Interviewer: What is the target?

Designer: A DUF5071 domain-containing protein from Bacillales, possibly just one domain of it. The site combines helices and loops, with aromatic side chains among acidic and polar ones.

Interviewer: The target sequence is: MDVRELIPEHKSDFERIEKLKNRDIESIRPIIPELMQWLQDSNWPIAFDVREILLPFNKDLLPHIRYVLNTSDGEWKYFLLTDFVSQLPKETIAELEHELIQITSNPSESDKYSEVDEAAQHILNSLYG

The starting minibinder, 91 residues long, is: SQEEKRKRALENLEDLVEAAKNKLEILDKAETPEEHQELREEKGKKGNISKTQLEKKFSLLSEEEIEKVAEESDELLSNFLKEVIEEKRKQ

Computed backbone of the complex, before any changes:
Amino acid sequence: MDVRELIPEHKSDFERIEKLKNRDIESIRPIIPELMQWLQDSNWPIAFDVREILLPFNKDLLPHIRYVLNTSDGEWKYFLLTDFVSQLPKETIAELEHELIQITSNPSESDKYSEVDEAAQHILNSLYG
Amino acid sequence: SQEEKRKRALENLEDLVEAAKNKLEILDKAETPEEHQELREEKGKKGNISKTQLEKKFSLLSEEEIEKVAEESDELLSNFLKEVIEEKRKQ
């Protein structure tokens, strides 16, 4: 079965989530970008499970995280920082320090509106403490 | 501070209500990330606030203030605000 057939098709697609959890982690790697899309809103029923599936990729998530942080999607950035990036190992989070500092020092209007600057600061505080 | 956040929420209450109406409609209609993004683009910047953030902002208001908004709101918003009141009463 093509792994792309396991990309969730709706916000409550627990059938596909179950199948993804049973797949070898390396077989899931090609659909990381599509799974990241399901992190746009932590209120979606499958959001927790999608995060759990993605977290083991660790540093390989960094290009995808950087992509999101460079968008103007404040809601996605807020949830990504508060519910996903915060769960990565500190050594991995540290590789995002530049991006986090840019958000706290020069937040866009969407960053301020969605409190992305506050989320980024909280993560930075955890690195320095 | 929480006091500063409450003052800002009250000063911008009409914008907060409009943002809540927009977000609840998006969540009601969207089934995929693509639909979610499309609907948010249609609503502009106010479609980028999350339901979680809205809950936090309305919780800064008193129960009476929330009830006044709910009385003049559509079904989706009224139900959301009743949930906020119920959570506050549990505290």

How should I read the comparisons?

Designer: Every structure and binding outcome here is computed, not measured. Each candidate makes swaps in the reference, the best binder so far.

Interviewer: Is L27D+K56R something I'd regret ordering?

Designer: No, predicted binding improves, making this the reference. On helix 3, R56 trades lysine's hydrogen bond to target Y78 for a salt bridge with target E115, plausibly a useful anchor. On helix 1, D27 keeps the backbone hydrogen bond to target K11 but sits near the like-charged target D41. Neither swap can claim sole credit.

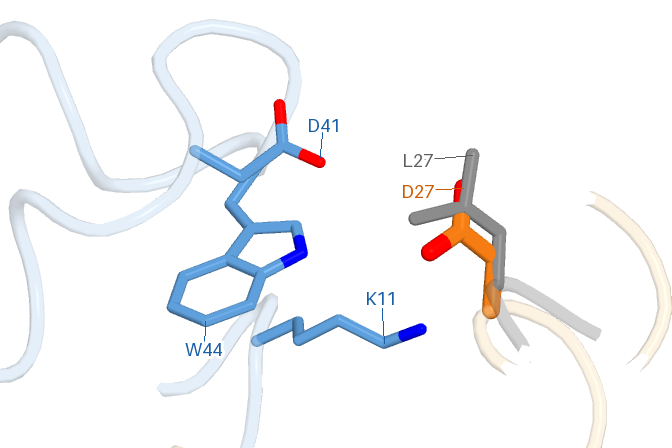
L27D near target K11, D41 and W44, with the old side chain gray, the new orange and target residues blue. Throughout, dashed lines are the polar contacts of just the one model drawn; the description keeps to bonds found in a majority of the models.

Interviewer: What does D27T+E31S+K51R+Q53M do to affinity?

Designer: Predicted affinity falls sharply. The old D27 and Q53 hydrogen-bond to target K11 and S114, while E31 and K51 only graze the target. The candidate finds no reliable placement, so the cause is unclear.

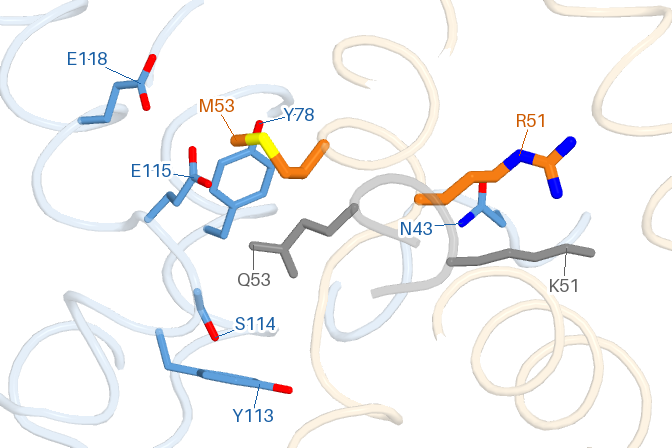
Q53M and K51R near target N43, Y78 and S114.

Interviewer: With Q37F+R40G+K46L+N48L, is binding tightened or loosened?

Designer: Loosened, in the prediction. Helix 2 loses Q37's hydrogen bond to target D73 and R40's salt bridges to target D73 and E75. In the following loop, L48 gives up hydrogen bonds to target E75 and S114. Nonpolar replacements probably suit this acidic patch poorly.

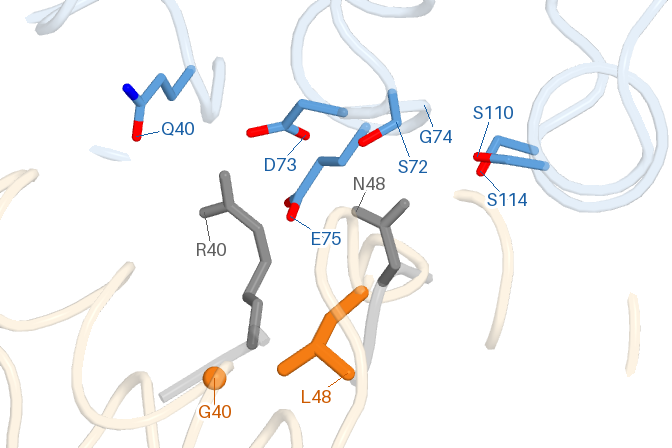
N48L and R40G near target D73, E75 and S114.

Interviewer: Does K23I+R40N undermine what the reference does well?

Designer: Yes, modelled binding weakens. K23, on helix 1, pairs with target D41 and E75, and R40 with target D73 and E75. Neither neutral replacement holds a contact, suggesting these carboxylates need positive partners.

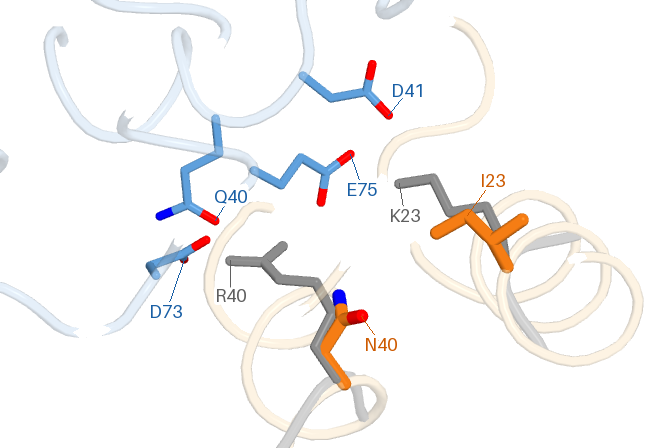
R40N and K23I near target D41, D73 and E75.

Interviewer: Would Q53M+N79E be preferred over the reference?

Designer: Yes, it is predicted to bind better and takes over. On helix 3, M53 exchanges a hydrogen bond to target S114's backbone for packing against target Y78, S114 and E115. Position 79 makes no lasting contact either way. Methionine's flexible, nonpolar chain may explain the gain, though it also appears in the earlier candidate that fails to settle.

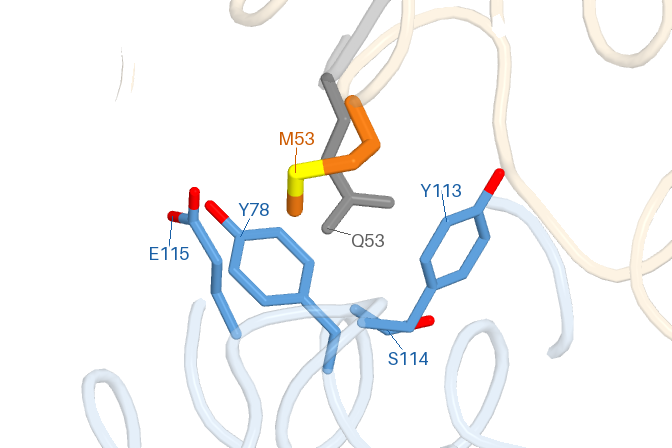
Q53M near target Y78, S114 and E115.

Interviewer: Would I regret ordering D27E+N48Q?

Designer: Probably; predicted binding gets worse. The longer E27 adds a salt bridge to target K11 but remains near target D41. Position 48 only brushes the target before and after. The contacts don't explain the loss.

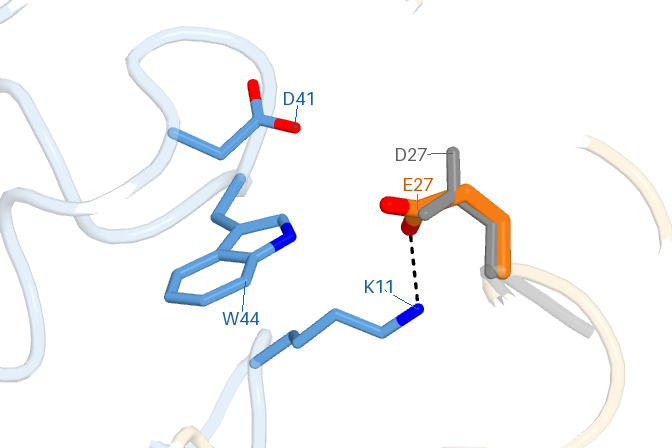
D27E near target K11 and D41.

Interviewer: How does Q37N+R40K+M53N+V69L affect affinity?

Designer: It raises predicted affinity and becomes the reference. N53 replaces methionine's packing with hydrogen bonds to target E75 and the backbone of target Y113, so a short amide seems to fit well. K40 keeps only the salt bridge to target D73, N37 eases away from target Q40, and position 69 stays out of contact. No swap's share is isolated.

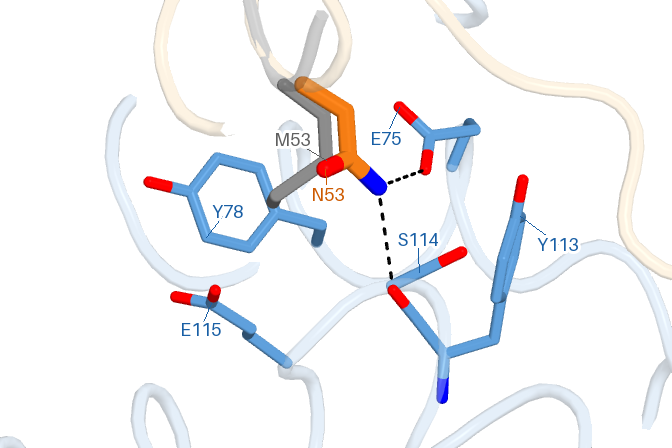
M53N near target E75 and Y113.

Interviewer: Does L16A+E34K tighten or loosen binding?

Designer: It loosens modelled binding considerably. Neither helical position holds a target contact before or after, yet binder S50 loses its hydrogen bonds to target E75. An indirect effect, perhaps on the binder's own packing, is possible but unproven.

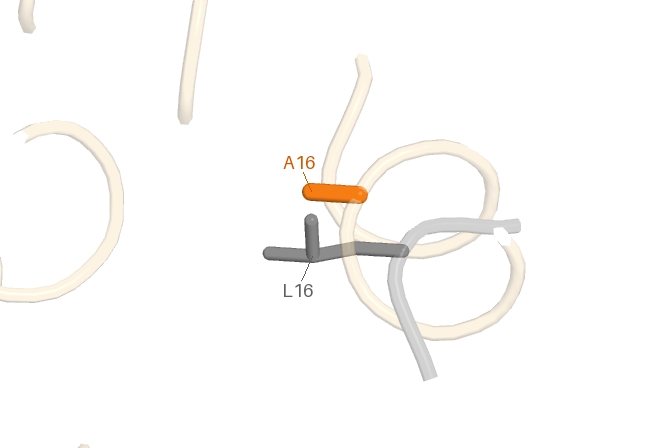
L16A, with no target residue close enough to draw.

Interviewer: Does P33V+K57R undermine the reference?

Designer: No, it keeps pace in the predictions, and the reference stays. On helix 2, V33 retains proline's packing on target Q37 and W38 but loses target W44. On helix 3, R57 still lies against target Y113 and adds a hydrogen bond to its backbone. The changes may offset each other, or both be minor.

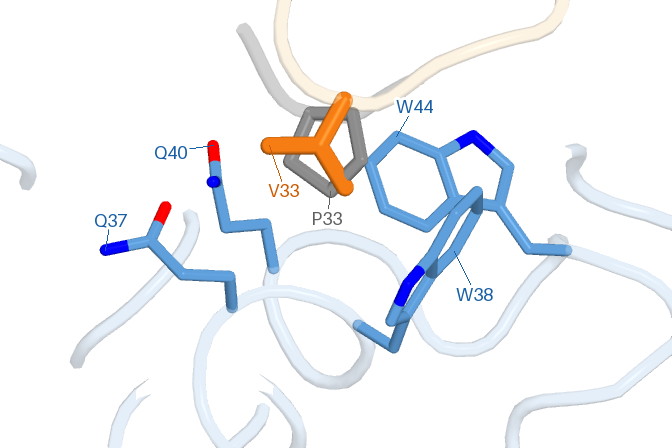
P33V near target Q37, W38 and W44.

Interviewer: Would A30D+T32N+T52F+R56W be preferred for engaging the target?

Designer: No, the reference is expected to bind far better, and the candidate has no dependable pose. In the reference, A30's backbone bonds to target K11, T52 hydrogen-bonds to target N43, and R56 engages target Y78 and E115. Bulky aromatics at 52 and 56 may disrupt that polar fit, though the loop swaps could contribute.

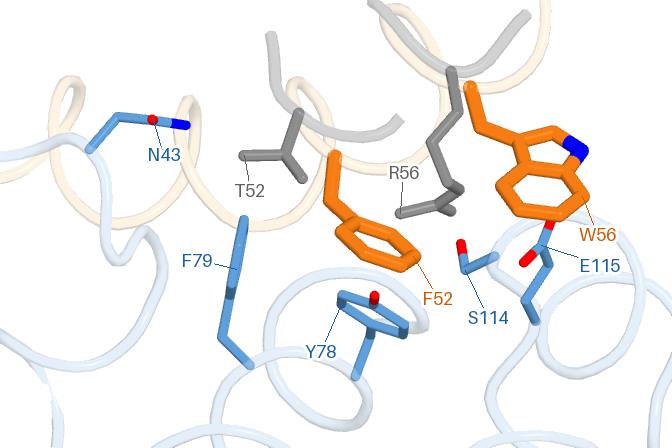
R56W and T52F, laid onto the reference pose, near target N43, Y78, F79 and E115.

Interviewer: Is K5I+N48K+I49V+S50R an order I'd regret?

Designer: Probably; computed binding drops. I5 loses helix 1's salt bridges to target E115 and E118. In the loop, R50 reaches target S114 and E115 but surrenders serine's hydrogen bonds to target E75. Binder T52 also loses target N43 and F79, so the larger residue may displace its neighbors.

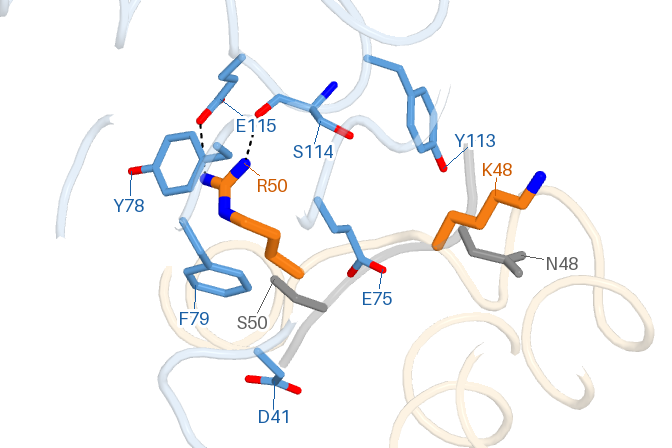
S50R and N48K near target E75, F79, S114 and E115.

Interviewer: What does N53E+K57R do to affinity?

Designer: It lowers predicted affinity greatly. E53 loses asparagine's hydrogen bonds and puts negative charge beside target E115, while R57 bonds to target Y113's backbone. Since K57R appears in an earlier neutral candidate, repulsion at 53 is the likelier cause.

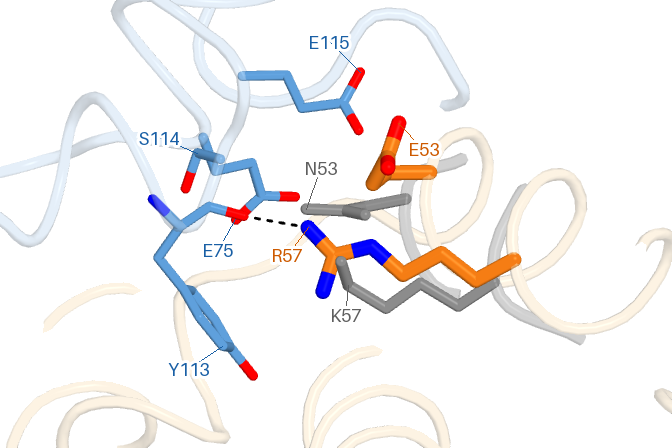
N53E and K57R near target E75, Y113 and E115.

Interviewer: With K40R+K51Q, is binding tighter or looser?

Designer: Looser, by the look of the prediction. R40 adds target Q40 and E75 to lysine's pairing with target D73, and position 51 still just skims target N43. But binder S50 loses its bonds to target E75, and binder K5 its bridge to target E115. Those losses may outweigh the gains.

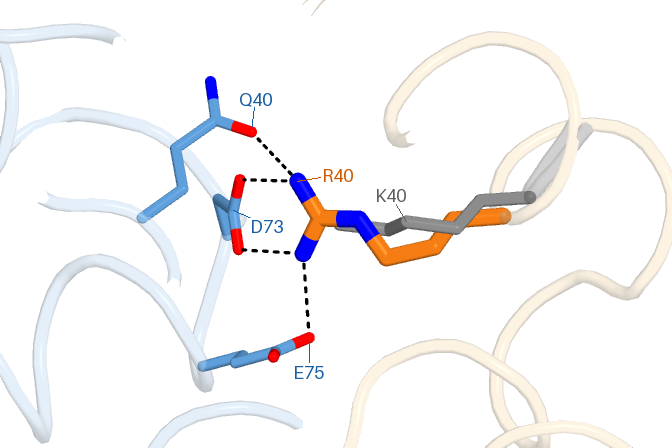
K40R near target Q40, D73 and E75.

Interviewer: Does K40W+N48I+I49V+S50K undermine the reference's strengths?

Designer: Yes, severely, as modelled. W40 cannot form lysine's salt bridge with target D73. K50 keeps the backbone bond to target E75 but loses serine's side-chain bond. Both losses probably matter, as contacts at 48 and 49 change little.

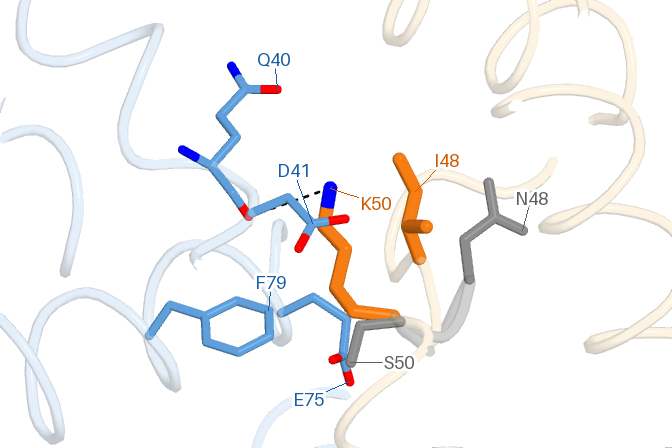
S50K and N48I near target E75 and F79.

Interviewer: Would N48R+I49V be preferred over the reference?

Designer: No, its predicted binding is far weaker. Position 48 remains marginal, and V49 rests on target Y113 as isoleucine does. Next door, however, binder S50 again loses its hydrogen bonds to target E75, suggesting this loop's shape matters.

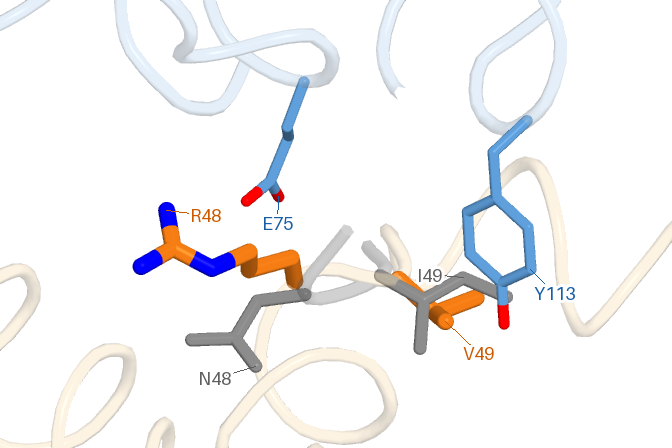
N48R and I49V near target E75 and Y113.

Interviewer: Would I regret ordering H36F+I49F+K51R+R56Y?

Designer: Probably; expected binding is much worse. F36 adds target Q40 to histidine's packing on target W44, and F49 stays on target Y113. But Y56 loses arginine's hold on target Y78 and E115, and binder N53 loses target E75. Added aromatic surface apparently cannot replace those interactions.

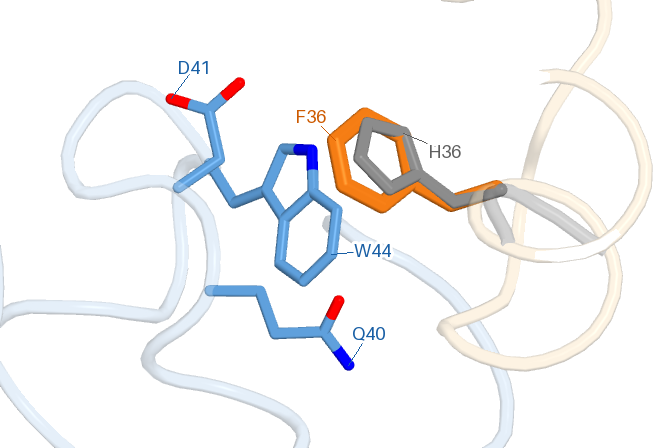
H36F near target Q40 and W44.

Interviewer: What does D27G+E31P do to affinity?

Designer: Predicted affinity drops steeply, and the binder shifts position. Backbone hydrogen bonds from binder positions 27, 30 and 31 to target K11 all vanish. Proline lacks an amide hydrogen and glycine tends to loosen helices, so either could disturb this stretch.

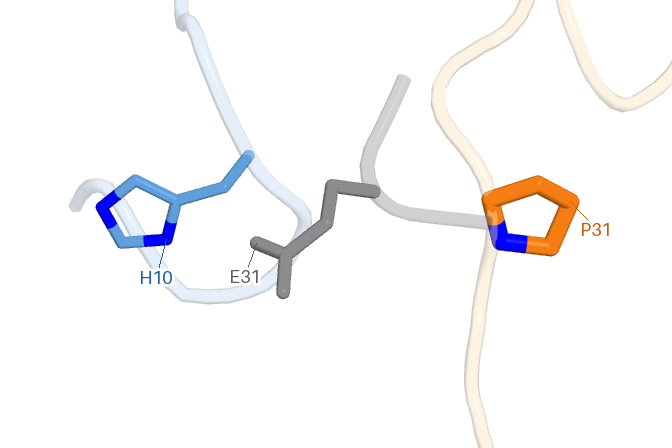
E31P near target H10.

Interviewer: Which design is best overall?

Designer: The one carrying L27D+Q37N+R40K+Q53N+K56R+V69L+N79E relative to the start. It is predicted to bind far better, with a confidently modelled interface.

Its sequence is: SQEEKRKRALENLEDLVEAAKNKLEIDDKAETPEEHNELKEEKGKKGNISKTNLERKFSLLSEEEIEKLAEESDELLSEFLKEVIEEKRKQ

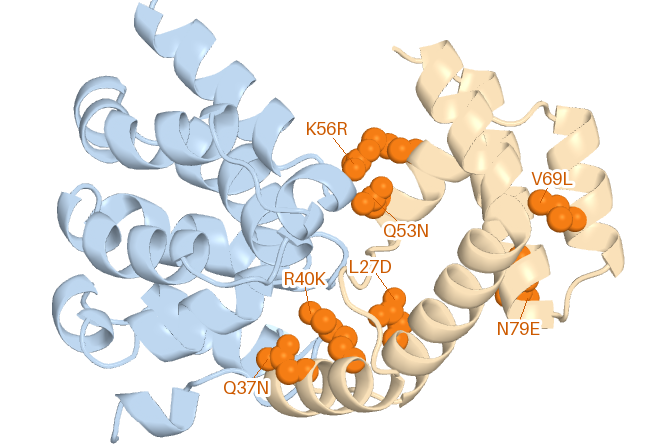
The final complex, with the target pale blue, the binder pale orange and changed side chains as orange spheres.

Interviewer: What does this target want from a binder?

Designer: The predictions favor positive side chains facing its acids: binder K5 at target E115 and E118, K23 at D41, K40 at D73, and R56 at E115, beside Y78. They favor small polar residues in between, with binder S50 and N53 bonding to target E75, and T52 to target N43.

Binder P33 and H36 supply packing on target W44, and I49 and K57 on target Y113, while the backbone at binder 27, 30 and 31 holds target K11.

They disfavor an acid at binder 53, neutral residues at 40, aromatics at 56, long side chains at 50, and glycine with proline around the K11 contact. Every candidate replacing binder N48 also fares worse. These lessons come from combined swaps, so each single position remains an inference.